Mutating an antibody Fv against a bacterial HMA domain-containing protein

The target was a bacterial HMA domain-containing protein: MKKMLYSIAYFVSVLVVMSCGKEVKTEKAIVKIPTSICGECANTIKTAVMKLDGIKNVDVNTDTKLAMIEFIPASVKVSEIEDAIVMSGYGANDKAANKEAFEKLPDCCRKEEK

The starting Fv, numbered sequentially along each chain (H: heavy, L: light, target residues unprefixed), was: VH: QVQLQESGPGLVAPSQSLSITCTVSGFSNNNYLMNWVRQPPGKGLEWLGMIYPDGDIYYNSALKSRLSISKDNSKSQVFLKMNSLHTDDTARYYCARERSQDSSYWGQGTTLTVSS VL: DIVLTQSPASLSASVGETVTITCRASGNLYDVVAWYQQKQGKSPQLLVYYTDRLADGVPSRFSGSGSGTQYSLKINSLQPEDFGSYYCQHVGASQYTFGGGTKLEIK

Predicted complex (target, then binder):
Amino acid sequence: MKKMLYSIAYFVSVLVVMSCGKEVKTEKAIVKIPTSICGECANTIKTAVMKLDGIKNVDVNTDTKLAMIEFIPASVKVSEIEDAIVMSGYGANDKAANKEAFEKLPDCCRKEEK
Amino acid sequence: QVQLQESGPGLVAPSQSLSITCTVSGFSNNNYLMNWVRQPPGKGLEWLGMIYPDGDIYYNSALKSRLSISKDNSKSQVFLKMNSLHTDDTARYYCARERSQDSSYWGQGTTLTVSS
Amino acid sequence: DIVLTQSPASLSASVGETVTITCRASGNLYDVVAWYQQKQGKSPQLLVYYTDRLADGVPSRFSGSGSGTQYSLKINSLQPEDFGSYYCQHVGASQYTFGGGTKLEIK
């Protein structure tokens, strides 16, 4: 009884360690978001992208207006990341923002700068 | 099969204006992010400006007062205009689109000579 | 505006040599750096994007590296077709920037 219980507990611990020890391949993508000009824009974009499975990190730089996304390519594609940004009201690379979502953005995120 | 083709006047006098057209074919969507780049003879590449699918435009800050970019999606065309030409504006002018991962698309360029 | 300072401006090398071209930025590029090759009379062609990713069909003797404000293109075992001009580029959301170029000539 005790010997089998220790064996089961050891087996479970080994499986958990093996799962946690697996190396997961990540990639980085750069997405152009020219209207990401204030901190509130950056937070909205980060929140939208972080909802996707397989996102490891999102860094939105409002000075360069670029988002750097670290992600697991087996779980999510760059096109899905772009779509999440578009649906939050921002243009992303070649994709235009969703019009309805854009209209709901704060004023600083709806201004054009040239 | 993707093609970008620039067309322009070739030779223009100083103080006049330039208009160059970029015609795009071979894409399934005619609404692209497009860039203009020039290269004076024997010199490096100089970025001029870009136009986004939504119509937002950004220019090289040193040239902004003389540049105008526009597009006509129904004709798959992007336009570059430059006012107050100098002989220093003599260059080959390119339109280009960069893909995100594996290639960029450049036209062959069109040569502008600014001379009396 | 970001300024890219590319060096050397010109370089002479023999077939089989290894060369390195450098690109220094006035501010952090966040690894968004491309390298282009331009042969005389031709349009520029992409070699490397995102610092170290090779474009399709580019030989593995080309490699990119760097971070922050300093980036490099390395060409191992030069071939006759590698001679030409090389440009680093930063691609921003509202600005592209090119380095001044490096002319690679046969010795």
């Amino acid at each position: 009884m005790k010997k089998m219980l220790y064996s089961i507990a050891y087996f479970v611990s080994v499986l958990v360690v093996m799962s946690c020890g697996k190396e997961v391949k990540t990639e980085k993508a750069i997405v152009k978001i020219p209207t990401s000009i204030c901190g509130e824009c950056a937070n909205t974009i980060k929140t939208a992208v972080m909802k996707l499975d397989g996102i490891k990190n999102v860094d939105v730089n409002t000075d360069t207006k670029l988002a750097m996304i670290e992600f697991i390519p087996a779980s999510v594609k760059v096109s899905e990341i772009e779509d999440a940004i578009v649906m939050s009201g921002y243009g992303a690379n070649d994709k235009a923002a969703n019009k309805e979502a854009f209209e709901k953005l704060p004023d600083c995120c709806r201004k054009e700068e040239k | 099969q993707v093609q970008l083709q620039e067309s322009g006047p070739g030779l223009v006098a100083p103080s006049q204006s330039l208009s160059i057209t970029c015609t795009v074919s071979g894409f399934s969507n005619n609404n692209y992010l497009m860039n203009w780049v020039r290269q004076p003879p024997g010199k490096g590449l100089e970025w001029l400006g870009m136009i986004y699918p939504d119509g937002d435009i950004y220019y090289n800050s040193a040239l902004k007062s003389r540049l105008s970019i526009s597009k006509d999606n129904s004709k798959s065309q992007v336009f570059l205009k430059m006012n107050s030409l100098h002989t220093d504006d003599t260059a080959r002018y390119y339109c280009a689109r960069e893909r995100s991962q594996d290639s960029s698309y450049w036209g062959q360029g069109t040569t502008l000579t600014v001379s009396s | 505006d970001i300024v890219l300072t590319q060096s050397p401006a010109s370089l002479s090398a023999s077939v089989g040599e290894t060369v390195t071209i450098t690109c220094r930025a006035s501010g952090n590029l966040y690894d968004v750096v491309a390298w282009y090759q331009q042969k005389q009379g031709k349009s520029p062609q992409l070699l490397v994007y995102y610092t170290d990713r090779l474009a399709d069909g580019v030989p593995s003797r080309f490699s990119g590296s760097g971070s922050g404000t300093q980036y490099s293109l390395k060409i191992n075992s030069l071939q006759p077709e590698d001679f030409g001009s090389y440009y680093c580029q930063h691609v921003g959301a509202s600005q592209y920037t090119f380095g001044g170029g490096t002319k690679l000539e046969i010795k």

Nothing was measured; every structure and outcome here was a computed prediction.

Step 1 made H:Y52T+L:Y30A, and in prediction this variant looked like a worse binder than the starting design, which stayed the incumbent. H:Y52 had rested against P34, while L:Y30 had hydrogen-bonded to N61 and lain against N61 and T64. The variant could not be placed reliably on the target. Small side chains probably failed to replace the surface of the rings, though either loss could have been responsible.

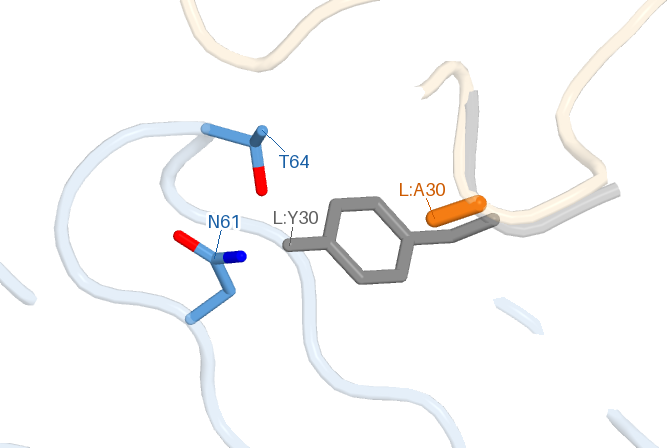
L:Y30A is shown near N61 and T64, with the old side chain gray, the new one orange and target residues blue. Throughout, dashed lines are the polar contacts of just the one model drawn; the description keeps to bonds found in a majority of the models.

Step 2 made H:I57F+L:V32L, and the predicted grip loosened. H:I57 had only grazed K114, whereas L:V32 had made a hydrophobic contact with I30. No dependable pose emerged. Both replacements were larger and still nonpolar, so shape was a likelier problem than polarity.

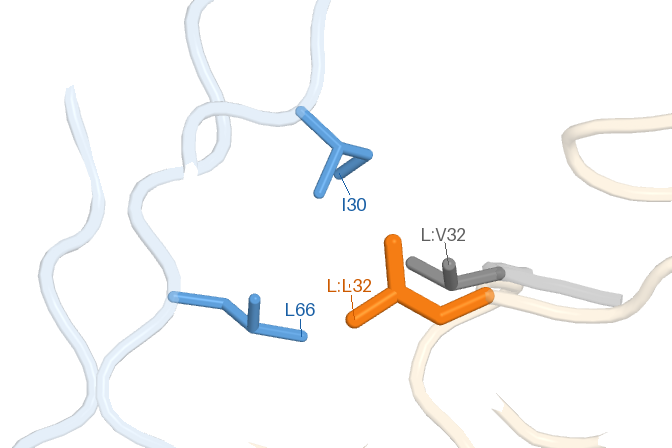
L:V32L is shown with target I30 and L66.

In step 3, mutant H:N29R+L:R53K had enhanced predicted binding and became the incumbent. Neither H:N29 nor H:R29 held a steady contact. L:R53 had brushed E27 and K28, and the lysine brushed only K28. The gains lay elsewhere: H:D54 met A96 and hydrogen-bonded to the A97 backbone, and H:S100 met N93. The benefit may have been indirect and could not be assigned to either mutation.

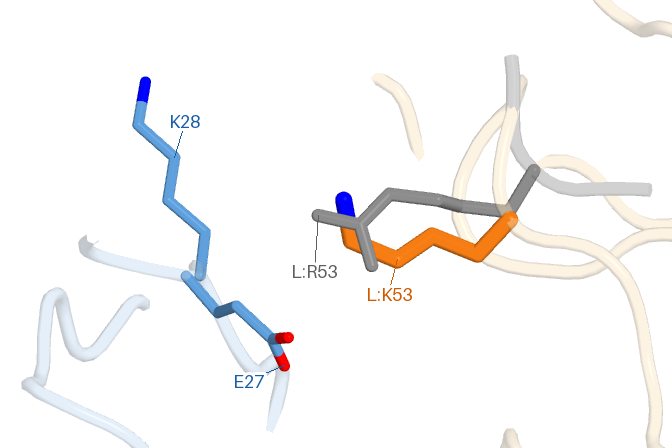
L:R53K is shown with target E27 and K28.

Under H:D56T+H:E98N, in step 4, modelled binding was far worse. H:D56 had lightly touched P34 and T35, and H:E98 had formed a salt bridge with K32. The new pose was uncertain, but neutral asparagine cannot balance a lysine's charge. That was a plausible cause, although both acids were removed together.

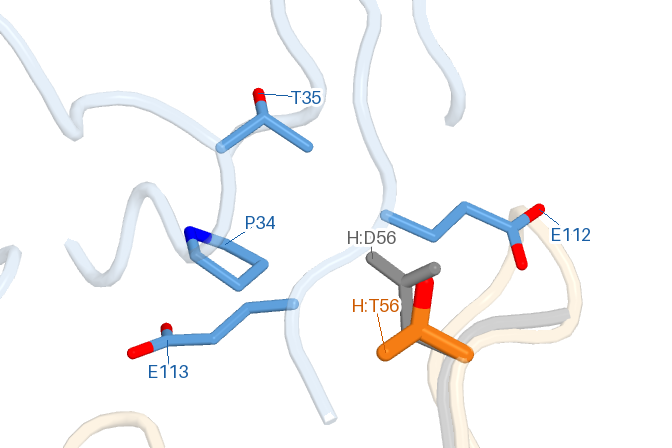
H:D56T is shown with target P34, T35, E112 and E113.

The H:L33A+H:R97G variant of step 5 looked like a far worse predicted binder than the incumbent. Both original residues had engaged D94, the leucine by close contact and the arginine by a salt bridge. Trimming them presumably left that aspartate with less cover and without its charge partner, and no trustworthy pose was found.

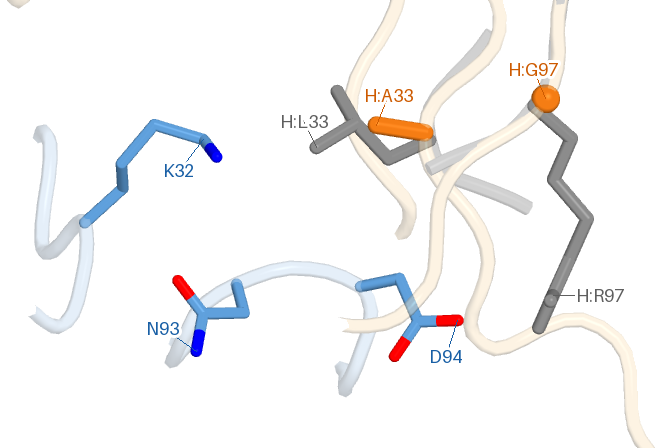
H:L33A+H:R97G is shown with target K32, N93 and D94.

Step 6 made H:Y58I+L:V91E, and the computed grip loosened greatly. In the incumbent, H:Y58 just reached P34 and L:V91 just reached K32. A glutamate near a lysine might seem attractive, but burying a charge is costly unless it pairs well. With the variant's position unresolved, such faint contacts did not explain so large a loss.

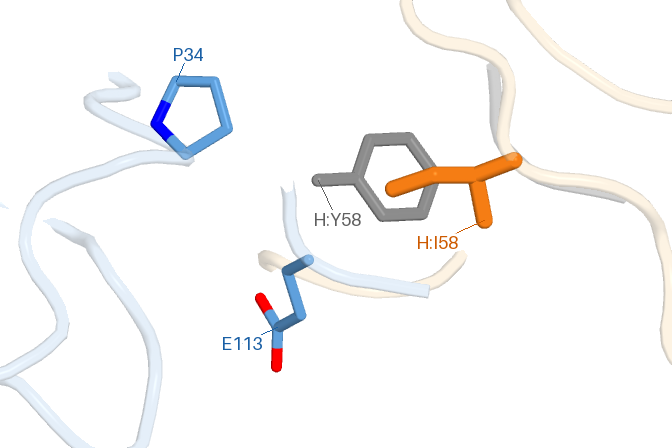
H:Y58I is shown with target P34 and E113.

In step 7, mutant H:R29S+L:A93I had sharply diminished predicted binding. H:R29 had lacked a stable partner, while L:A93 had sat against K65. A branched isoleucine may have crowded a space suited to alanine, but the pose was uncertain and removing the arginine could also have mattered.

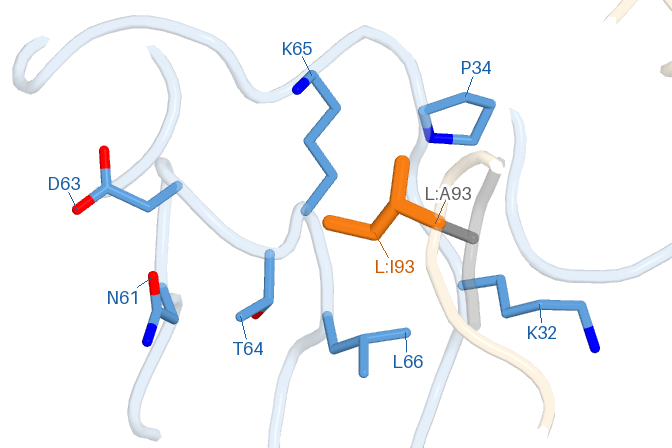
L:A93I is shown with target residues including K32, T64 and K65.

Under H:R29L alone, in step 8, expected binding was far worse. The variant had no reliable placement, even though the arginine had made no lasting contact. The position clearly mattered to the prediction, but the contacts did not say why. Longer-range attraction to nearby D94 was one possibility.

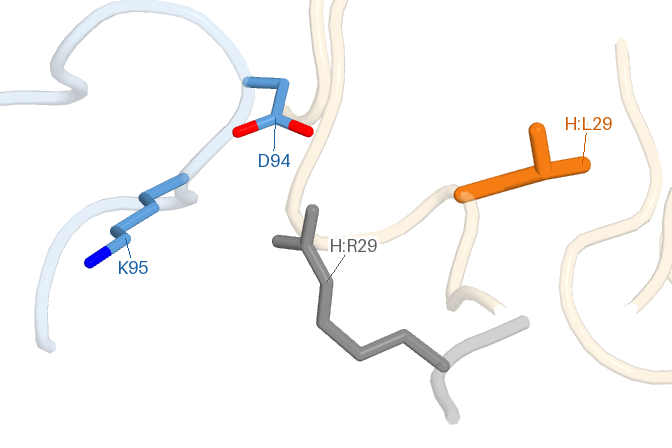
H:R29L is shown with target D94 and K95.

The L:Y50Q variant of step 9 looked, by computation, like a much worse binder than the incumbent. The tyrosine had leaned on I30 and hydrogen-bonded to its backbone; the glutamine's contacts could not be established. Glutamine can form hydrogen bonds but offers little nonpolar surface, which suggested that covering I30 was the important job.

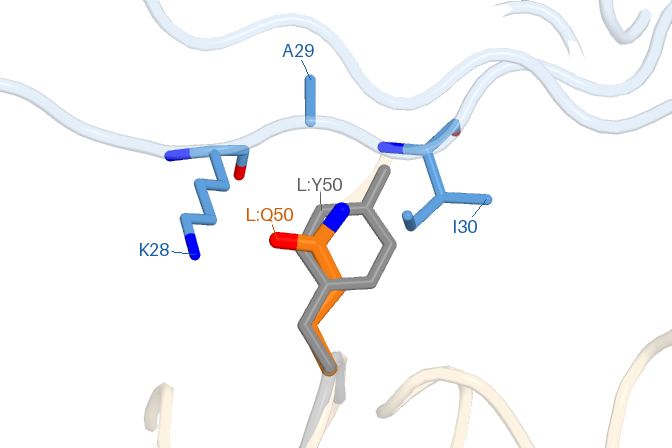
L:Y50Q is shown with target K28, A29 and I30.

Step 10 made H:Y52F+H:S100G, and the modelled grip loosened markedly. H:Y52 had lain against P34 and H:S100 against N93, and no convincing pose replaced that arrangement. Phenylalanine kept the ring without its hydroxyl, while glycine removed a side chain and may have made the heavy chain's third binding loop floppier. Their effects could not be separated.

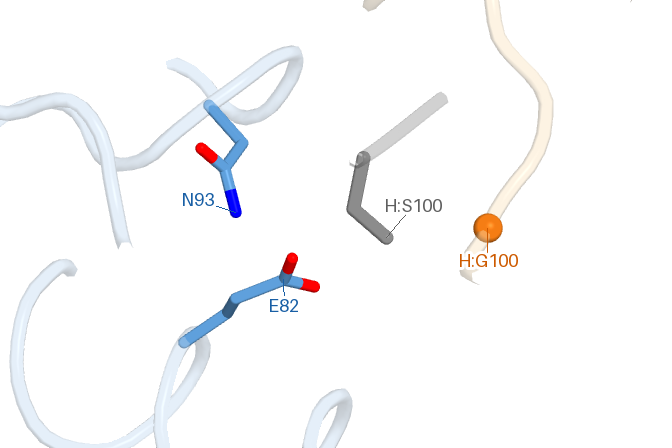
H:S100G is shown with target E82 and N93.

In step 11, mutant H:Y52K+L:Y30R had greatly diminished computed binding. The tyrosines had contacted P34 and T64, respectively, and the variant could not be positioned with confidence. Flexible, positive side chains were probably poor substitutes for flat rings, particularly on a surface already rich in lysines.

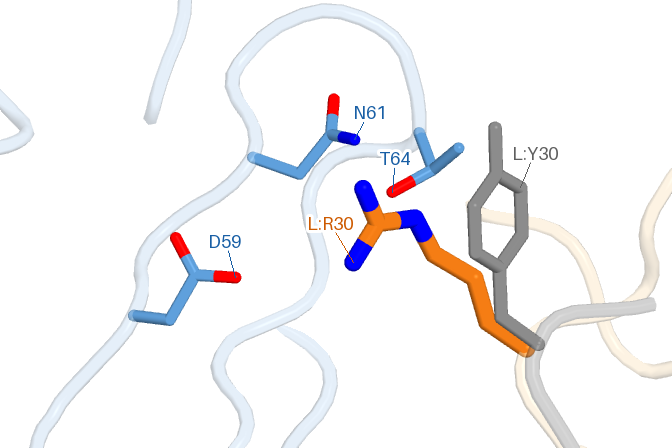
L:Y30R is shown with target D59, N61 and T64.

Under L:S94T, in step 12, predicted binding was far better, and the variant became the incumbent. The serine had held no steady contact, and the threonine merely grazed K65. Elsewhere, H:Q101 gained a hydrogen bond to the I30 backbone, while H:S100 left N93. So light a touch hardly explained the gain. Threonine's branching may have steadied the light chain's third binding loop and adjusted how the Fv sat.

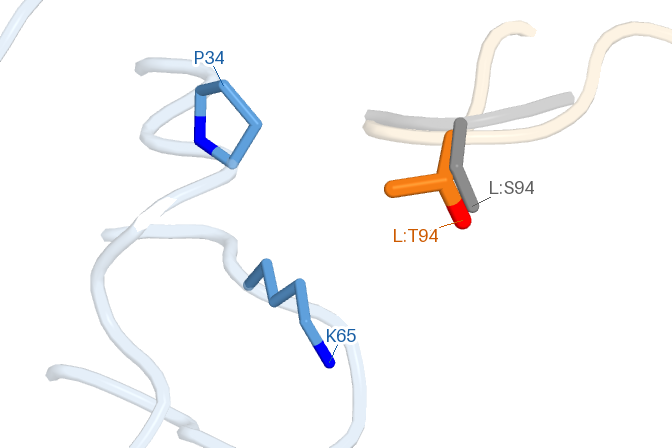
L:S94T is shown with target P34 and K65.

The H:Y52F+H:Y58F variant of step 13 looked like a far worse binder than the new incumbent in the prediction. Both tyrosines had pressed against P34, but neither phenylalanine kept a stable contact. The binder shifted, H:R29 lost a hydrogen bond it had by then formed to the D94 backbone, and H:P53 left K95 and A96. Only hydroxyls had been removed, so at least one apparently helped to hold the pose.

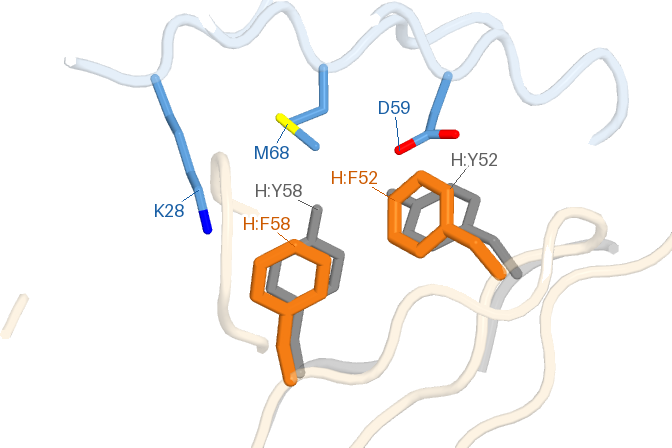
H:Y52F+H:Y58F is shown with target K28, D59 and M68, the old binder overlaid on the variant's pose.

Step 14 made H:Y58L, and the expected grip loosened severely. The tyrosine had rested on P34, and the leucine variant found no dependable pose. Hydrophobicity alone seemed insufficient here, consistent with the favorable way aromatic faces stack against proline rings.

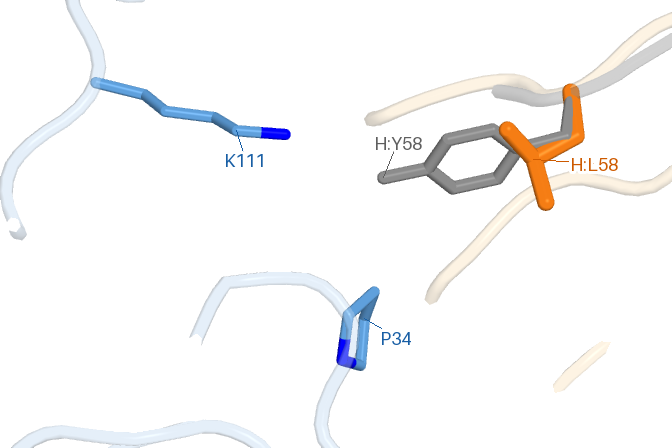
H:Y58L is shown with target P34 and K111.

In step 15, mutant H:Y52F+H:Q101T had strongly diminished modelled binding. H:Y52 had contacted P34, while H:Q101 had lain along K32 and hydrogen-bonded to the I30 backbone. The new contacts were unresolved. Threonine may have been too short to reach that backbone, but H:Y52F had accompanied other large losses and remained a suspect too.

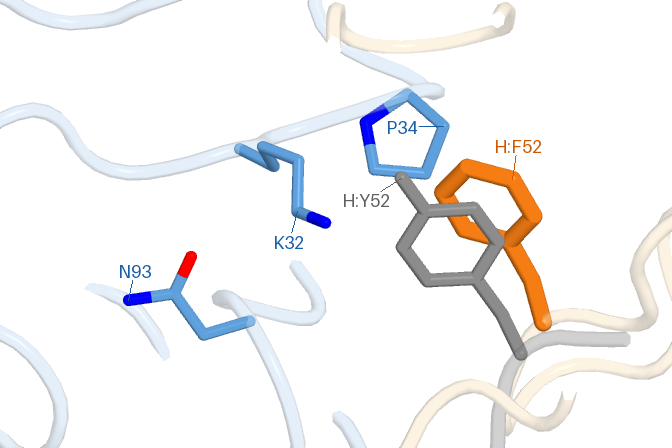
H:Y52F is shown with target K32, P34 and N93.

Under H:R29L+H:S100G, in step 16, computed binding was far worse. In this incumbent, H:R29 lay against D94, forming a salt bridge with it and a hydrogen bond to its backbone, and H:S100 hydrogen-bonded to E82. The leucine held no steady contact and the glycine only brushed K32. The binder moved: L:I2 met T64 and L:Y30 engaged D59 and N61, while H:L33 left D94 and H:P53 left K95 and A96. The light chain's gains apparently could not offset the heavy chain's lost anchors.

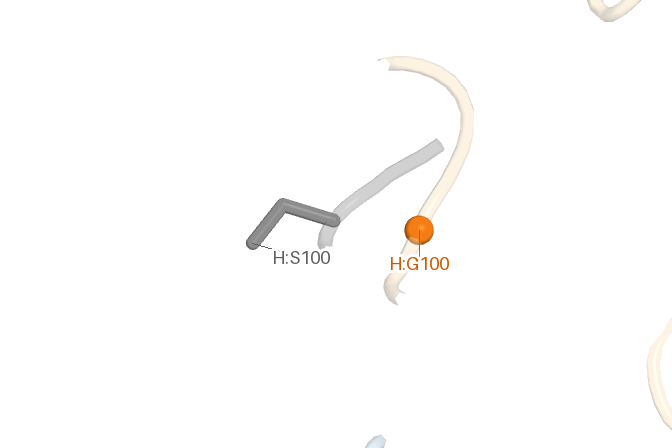
H:S100G is shown with the old binder overlaid on the variant's pose and no target residue near enough to draw.

The L:Y50M+L:G92I variant of step 17 looked like a better predicted binder than the incumbent and replaced it. L:Y50 had contacted A29 and I30 and hydrogen-bonded to the I30 backbone. Methionine gave up that bond but lay across K28, I30 and M68, supporting the inference from L:Y50Q that nonpolar cover mattered here. L:G92 had skimmed K32, whereas isoleucine settled against T64. Elsewhere, H:L33 gained contact with N93, H:Y52 with K32 and H:Q101 with A29, while L:Y30 left T64 and L:Y96 lost a hydrogen bond to K32. Neither mutation could be credited alone.

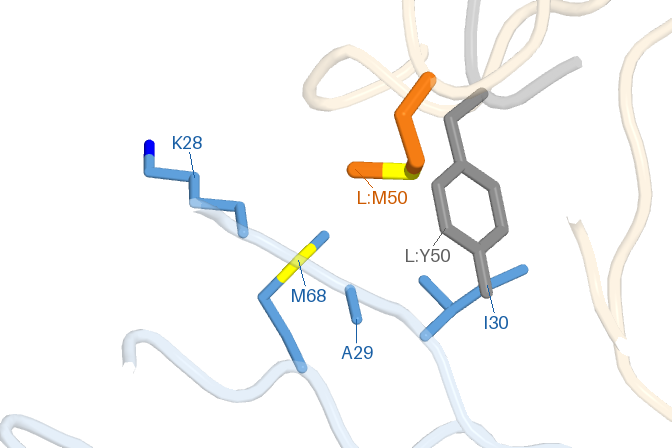
L:Y50M is shown with target K28, A29, I30 and M68.

The best design overall carried H:N29R+L:Y50M+L:R53K+L:G92I+L:S94T. It had a confidently modelled interface and was predicted to bind far better than the start. Its sequence was: VH: QVQLQESGPGLVAPSQSLSITCTVSGFSRNNYLMNWVRQPPGKGLEWLGMIYPDGDIYYNSALKSRLSISKDNSKSQVFLKMNSLHTDDTARYYCARERSQDSSYWGQGTTLTVSS VL: DIVLTQSPASLSASVGETVTITCRASGNLYDVVAWYQQKQGKSPQLLVYMTDKLADGVPSRFSGSGSGTQYSLKINSLQPEDFGSYYCQHVIATQYTFGGGTKLEIK

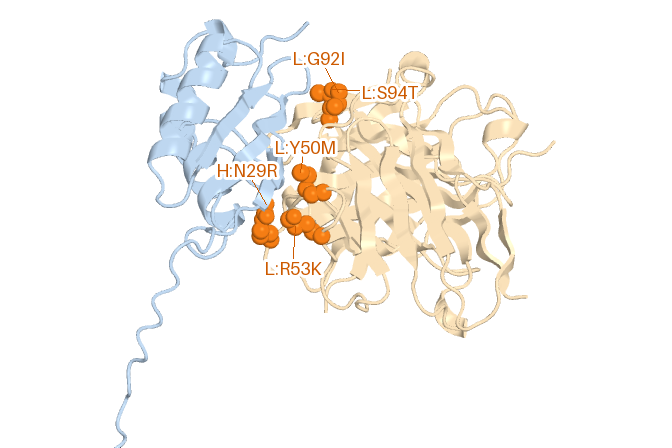
The final complex is shown with the target pale blue, the binder pale orange and side chains differing from the start as orange spheres.

Taken together, the predictions favored a binder that paired the target's charges. D94 was met by arginines H:R29 and H:R97, with H:L33 and H:P53 close around it, and K32 by the acidic H:E98. P34 was best served by tyrosines at H:Y52 and H:Y58. Around I30, the favored design offered nonpolar cover from L:V32 and L:M50, plus a long polar side chain, H:Q101, that reached the backbone. H:D54 and H:S100 added hydrogen bonds to the A97 backbone and to E82, respectively. Near T64 and K65, the preferred combination was hydrophobic L:I92, small L:A93 and branched L:T94, the threonine being the only gain isolated by a single mutation.

The predictions disfavored leucine in place of H:R29 or H:Y58, and glutamine in place of L:Y50, each tested alone. Paired mutations argued less specifically against removing salt bridges, stripping the rings or hydroxyls beside P34, and putting glycine into the heavy chain's third binding loop.